Designing a minibinder against a DUF4279 domain

A tryptophan on a beta strand was the landmark of this site on the DUF4279 domain-containing protein from Microbacterium. The binder was an 80-residue miniprotein. All structures and binding outcomes here were predictions, with no laboratory measurement behind them.

Target sequence: MEDESGGLPAEADDAETTVDVDVDAEDEDDDFGWVIVTLTVFAPVAIDKLSAFEWTGEAKDGVRSYGLGTIRIDEPDTDRRVHALDSAVSTLLDLLSDVPREVLFDEASFVRLFMTFGRGAQTLLPALIQKIAAVNATVWIDT

Starting binder: GINVLALIRSGDNYLLVVRDPDGKLYYIPILDPPEDIENLTREEAREIAEEFLEERGDEESDDYRISESAFQALMASLAQ

A model of the two together, with the target as the first chain:
């Protein structure tokens, strides 16, 4: 295995100390460049399309809960992370494609796109924001 | 009713972004957040936004309005 990766993992960090002359401390930080997104739907009625995702732990009167998935992205390159985030959120939102609009937009429903991340900026692209609005999702960010 | 578009926590600071029935967007700082705001429901968040705007009336609430492009800019650079 000859490639350049052998030189990058250890040597790209150059001394593993946040160091003397290396001012790019973000490259050394294990907390840099990750984001986790989770899509959850809470609804006042059963959603047949989402039945496989229904969480059935504790019963709650009148509220059905659907865990559509969690995706973790680890990508220190900011441009790649933006596109990975866009792809991940789009994949989760596509699971709602056949859910009736009346259910998603019901006042008692709660489509929650939960997002947490480490250091580094995250971007929700304009087209993605439109997709989020189209399913009446609330972006819930905890950093 | 008011539609909650985002809840953003950064450290001890919480920001709601909402849209009212007329389509107006507001950013609303949560000045006295509940103890466990991470578990807030959308209905509870809506109630916080409604109280905030009601206490201030229309004229003062305009100070918290944002444009669609400002909302997109906020979502385009989410940082710790």
């Amino acid at each position: 295995m000859e490639d350049e990766s052998g030189g990058l993992p250890a040597e790209a960090d150059d001394a593993e100390t946040t160091v003397d002359v290396d001012v790019d401390a973000e490259d050394e930080d294990d907390d840099f460049g990750w984001v986790i997104v989770t899509l959850t739907v809470f609804a006042p009625v059963a959603i047949d399309k989402l039945s496989a995702f229904e969480w059935t732990g504790e019963a709650k009167d009148g509220v059905r809960s659907y865990g559509l998935g969690t995706i973790r992205i680890d990508e220190p390159d900011t441009d790649r992370r933006v596109h990975a985030l866009d792809s991940a959120v789009s994949t989760l939102l596509d699971l709602l494609s056949d859910v009736p609009r009346e259910v998603l937009f019901d006042e008692a429903s709660f489509v929650r796109l939960f997002m947490t991340f480490g250091r580094g900026a995250q971007t929700l692209l304009p087209a993605l924001i439109q997709k989020i609005a189209a399913v009446n999702a609330t972006v819930w960010i905890d950093t | 009713g008011i539609n909650v578009l985002a809840l953003i926590r950064s450290g001890d600071n919480y920001l709601l972004v909402v849209r009212d029935p007329d389509g107006k967007l507001y950013y609303i700082p949560i000045l006295d957040p509940p103890e466990d705001i991470e578990n807030l429901t959308r209905e509870e968040a809506r109630e916080i936004a409604e109280e905030f705007l009601e206490e201030r009336g229309d004229e003062e609430s305009d100070d918290y309005r944002i444009s669609e492009s400002a909302f997109q800019a906020l979502m385009a650079s989410l940082a710790q």

Below, residues numbered above 100 belong to the target and all others to the binder. Initially, the binder's first strand paired through backbone hydrogen bonds with V139, I141 and T143, placing L7 against the tryptophan, W140. Its first helix reached E107 and F110, while M75 and L78 lay against a hydrophobic patch around L124. Each round was compared with the best design so far, the parent sequence.

1. When L to Q at position 5, R to E at position 46 and A to L at position 76 were applied, predicted binding weakened sharply. No reliable complex emerged. Strand residue L5 had bonded to V139, A76 to T123, and R46 had formed a salt bridge with E107. Charge repulsion from E46 was one plausible cause among several.

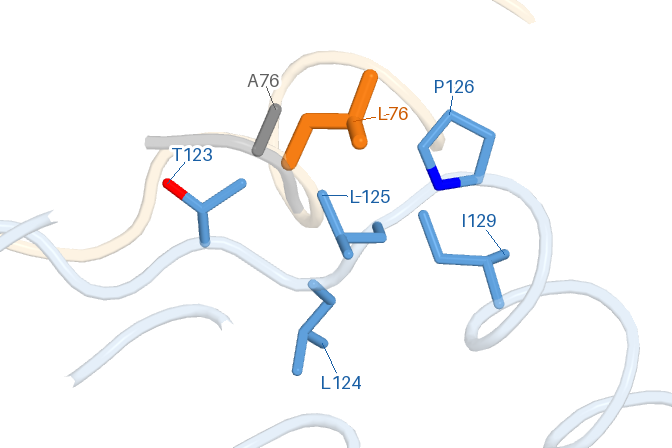
A to L at position 76 near target T123, L124 and P126, with the old side chain gray, the new one orange and target residues blue. In every panel, a dashed line is a polar contact in that particular model; some don't hold up in repeat predictions, and the text doesn't count them.

2. Q to Y at position 72 was flagged as a large predicted affinity loss. Q72, on the third helix, had only grazed I129. The variant could not be placed reliably, and losing so slight a contact did not explain why.

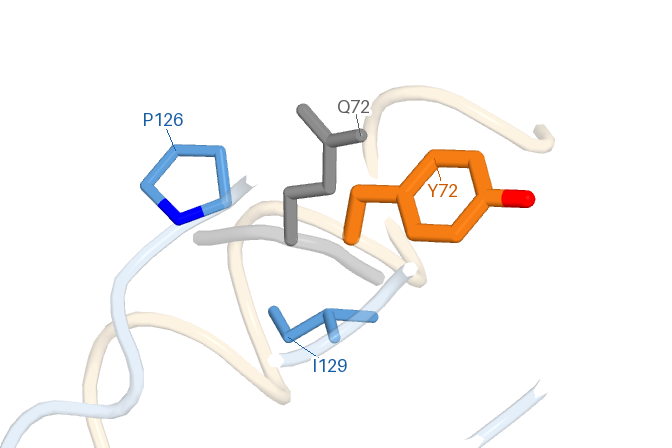
Q to Y at position 72 near target P126 and I129.

3. The takeaway for R to I at position 9, A to Y at position 76 and L to M at position 78 was that modelled binding deteriorated badly. The binding mode became uncertain. Isoleucine could not replace R9's salt bridge with D142, and L78 had nestled among M115, F117, L124 and I141. Either change, or the bulkier Y76, could have mattered.

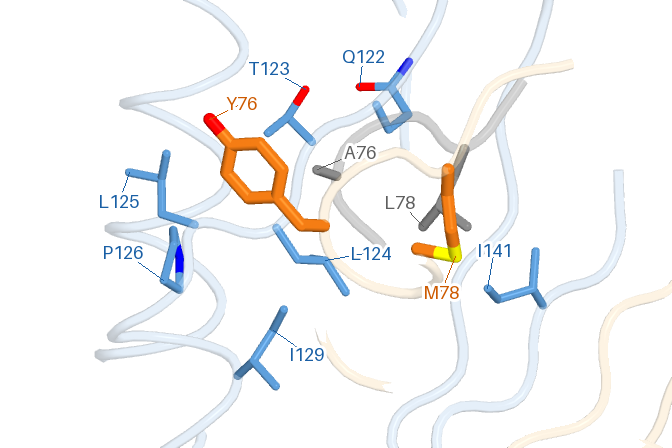
L to M at position 78 and A to Y at position 76 near target T123, L124 and I141.

4. With N to Q at position 3, L to A at position 7 and R to Q at position 42, binding was predicted to weaken. Q3 gained a hydrogen bond to N136, and A7 kept the strand pairing and W140 contact. Q42 bonded to T138 but lost arginine's bonds to the E107 and S109 backbone, while A6 lost its packing with V139. Arginine's long reach may have been missed.

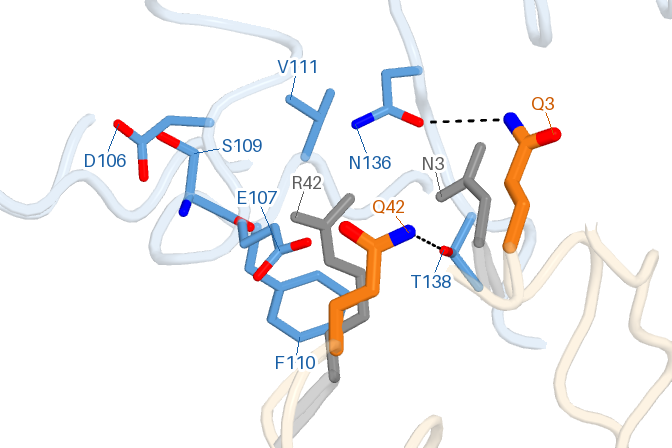
R to Q at position 42 and N to Q at position 3 near target E107, S109, N136 and T138.

5. N to R at position 3, R to V at position 46 and L to M at position 78 raised a flag for a large computed affinity loss. No dependable complex was found. N3 had merely brushed N136, so removing the E107 salt bridge or reshaping the well-packed L78 seemed likelier causes.

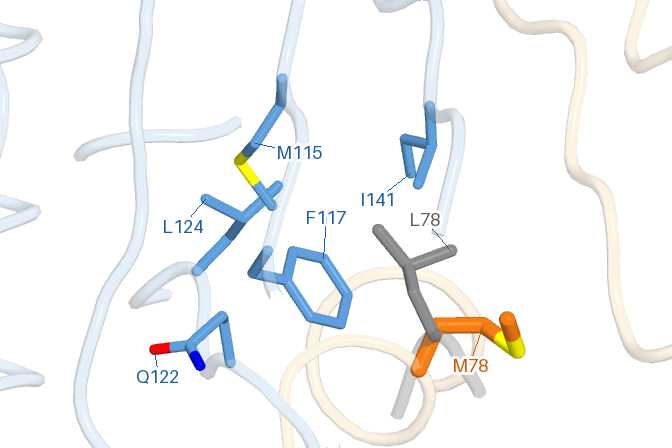
L to M at position 78 near target M115, F117, L124 and I141.

6. For F to M at position 71, M to L at position 75 and S to A at position 77, the verdict was much poorer predicted binding. The model found no convincing placement. F71 and S77 had been peripheral, whereas M75 had rested on L124 and I129, where branched leucine may have fitted less well than flexible methionine.

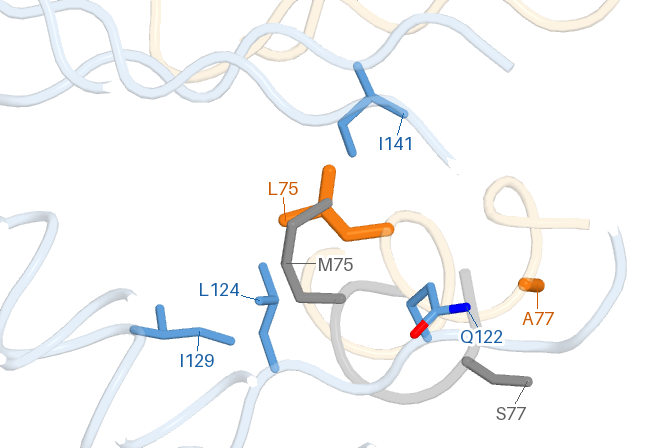
M to L at position 75 and S to A at position 77 near target Q122, L124 and I129.

7. When R to K at position 9, E to R at position 38 and T to S at position 41 were applied, predicted binding strengthened. K9 kept the D142 salt bridge and strand pairing, and S41 remained marginal. Unlike E38, R38 lay against F114, and neighboring I37 settled onto F114, W140 and D142. This added loop contact may have outweighed A6's lost packing with V139. All three mutations entered the parent sequence.

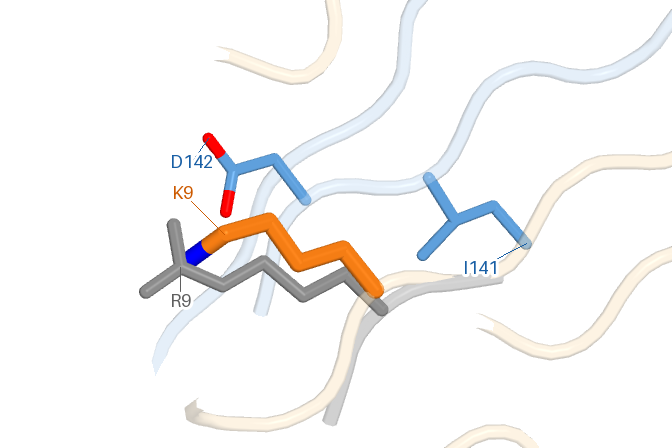
R to K at position 9 near target I141 and D142.

8. L to W at position 7, G to S at position 11 and M to I at position 75 were flagged for a steep drop in predicted affinity. W7 kept leucine's contacts, and S11 stayed marginal. I75 retained I129 but lost its backbone bond and packing with L124, while A76 and L78 also shed contacts with that loop. D36 approached the like-charged D142. Beta-branched isoleucine may have unsettled the helix end.

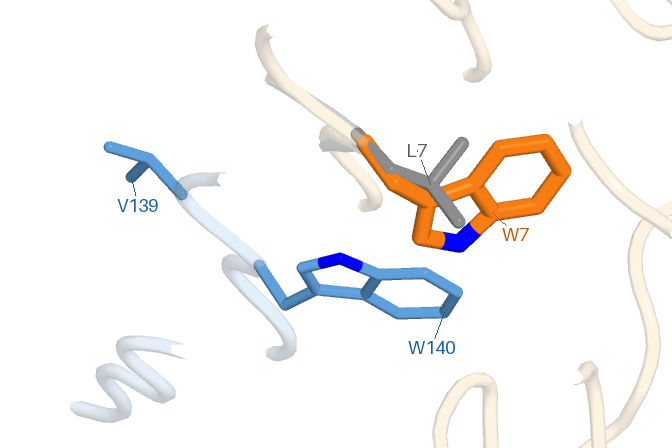
L to W at position 7 near target V139 and W140.

9. The takeaway for K to E at position 9, A to T at position 45 and L to I at position 78 was severely deteriorated binding in the model. No trustworthy complex formed. Glutamate replaced D142's salt-bridge partner with a like charge, a likely penalty, though added bulk near W140 and altered branching at position 78 could also have contributed.

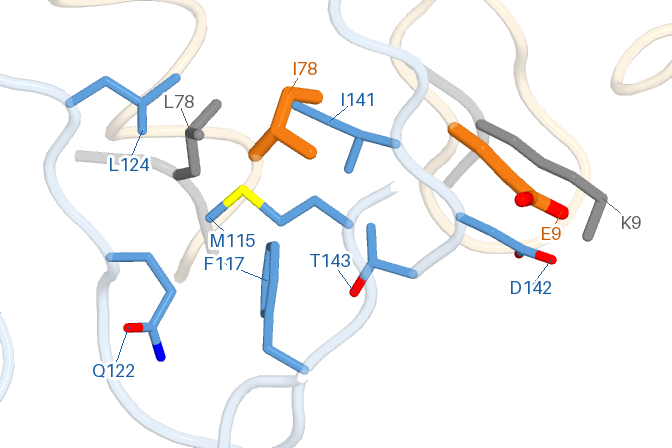
L to I at position 78 and K to E at position 9, overlaid on the parent's pose, near target F117, L124 and D142.

10. With A to L at position 6, predicted binding stayed essentially unchanged. Alanine had skimmed T138 and V139, whereas leucine packed against V139 and I141. The extra contact brought no clear benefit, and the parent sequence kept alanine.

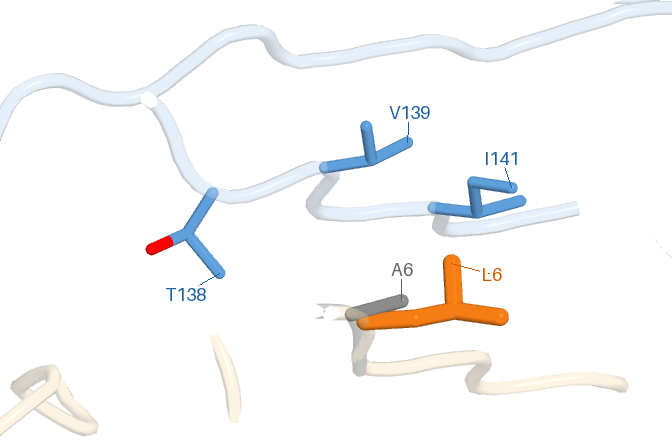
A to L at position 6 near target T138, V139 and I141.

11. I to L at position 28 was flagged as a predicted affinity gain. Neither residue, on the third strand, made steady target contact, but A6 regained its packing with V139. The effect was presumably indirect, through the binder's own fold. L28 was carried forward.

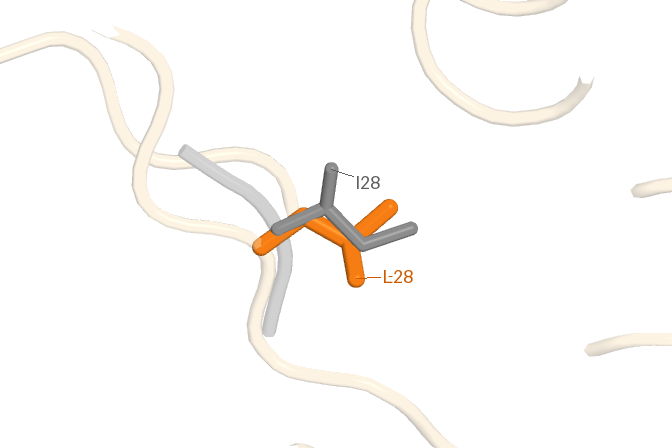
I to L at position 28, with no target residue close enough to draw.

12. For L to M at position 40, the conclusion was that modelled binding held steady. This loop leucine had lightly touched F110 and W140, and methionine lay more fully against W140. The parent sequence stayed as it was.

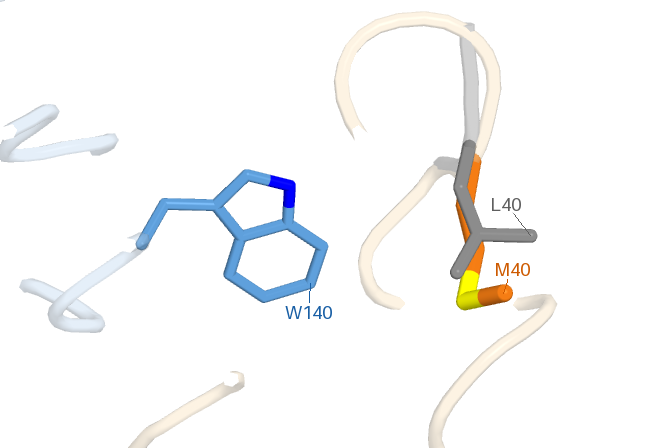
L to M at position 40 near target W140.

13. When A to L at position 45 was applied, expected binding weakened greatly. Alanine, on the first helix, had grazed W140; leucine grazed F110 instead. Although K9 gained a bond to T143, I37 lost its hold on F114 and W140, suggesting that the larger side chain displaced the neighboring loop.

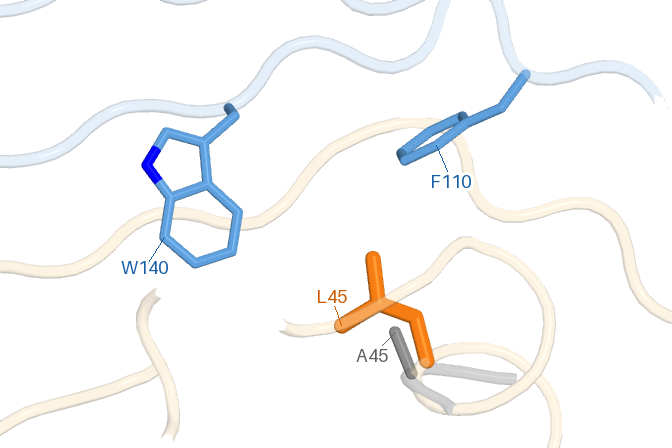
A to L at position 45 near target F110 and W140.

14. L to M at position 40, A to L at position 45 and Q to Y at position 72 drew a flag for a large predicted affinity loss. M40 stayed marginal, but L45 met W140, Y72 covered P126 and I129, and R38 formed a salt bridge with D142. Yet I37 lost the same contacts as in round 13, again implicating L45.

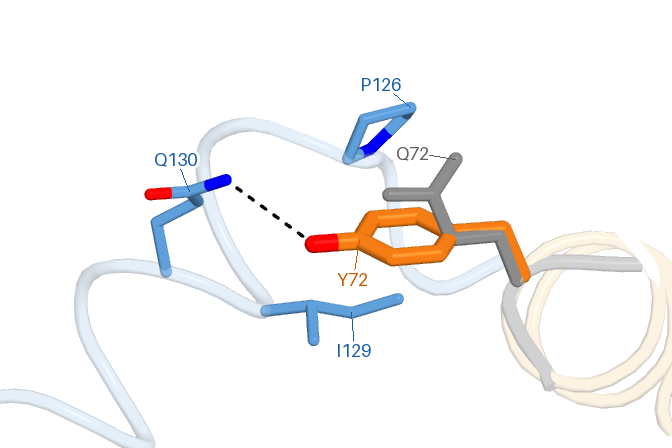
Q to Y at position 72 near target P126, I129 and Q130.

15. The takeaway for L to K at position 7 was far poorer predicted binding. The variant had no reliable placement. Leucine had lain against W140 within the paired strand, so burying a charge there was probably costly.

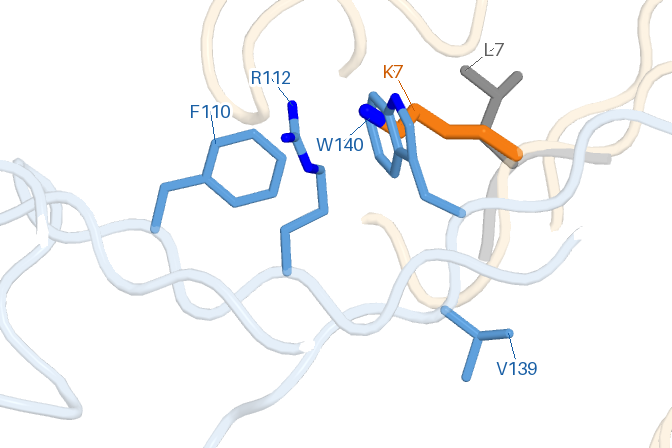
L to K at position 7, overlaid on the parent's pose, near target F110, R112 and W140.

16. With D to E at position 32, E to A at position 55 and S to A at position 77, predicted binding fell sharply. Positions 32 and 55 had no steady target contact before or after, and position 77 lost only a faint touch on A121. The contacts did not explain the drop.

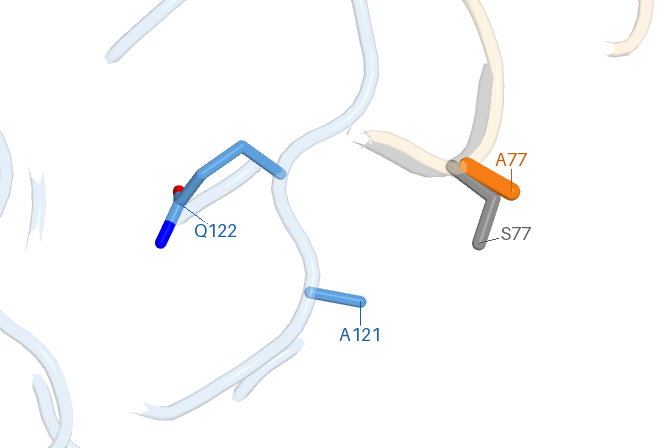
S to A at position 77 near target A121 and Q122.

17. L to M at position 40, E to K at position 43 and Q to Y at position 72 were flagged as a predicted affinity gain. M40 made a backbone hydrogen bond to W140, while position 43 remained without steady contact. Unlike Q72, Y72 covered P126 and I129 and hydrogen-bonded to Q130, as suits an aromatic ring with a polar tip. Given rounds 2 and 14, any benefit from tyrosine apparently depended on the surrounding sequence. All three mutations were kept.

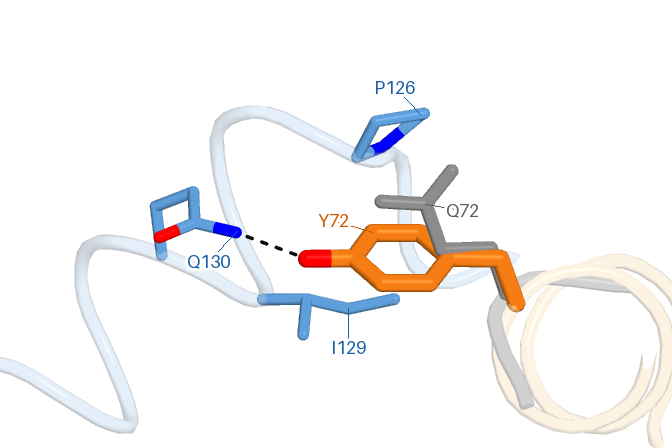
Q to Y at position 72 near target P126, I129 and Q130.

Round 17 gave the best design, predicted to bind far better than the start through a confidently modelled interface. It carried L28, R38, M40, S41, K43, Y72 and K9.

Final binder: GINVLALIKSGDNYLLVVRDPDGKLYYLPILDPPEDIRNMSRKEAREIAEEFLEERGDEESDDYRISESAFYALMASLAQ

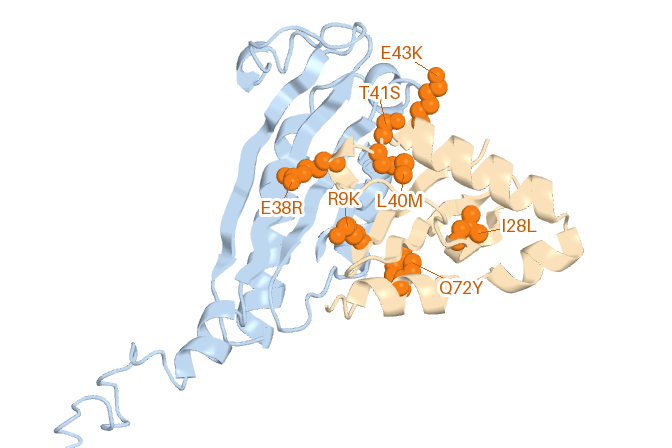
The final complex, with the target pale blue, the binder pale orange and side chains differing from the start as orange spheres.

For this target, the predictions favored a binder strand paired along V139 to T143, with leucine at position 7 against W140 and a positive side chain at position 9 facing D142. They favored I37 and R38 lying on F114, a small residue at position 45, and arginine at position 42 reaching the backbone around E107. On the hydrophobic patch, they favored M75 and L78 against L124, with Y72 over P126 and I129 in the final background.

The clearest things to avoid were lysine at position 7 and leucine at position 45. Variants that removed the positive charge at positions 9, 42 or 46, or replaced M75, A76, S77 or L78, also fared poorly in the predictions, though always with other mutations alongside. Extra contact alone, as at position 6, did not guarantee better predicted binding.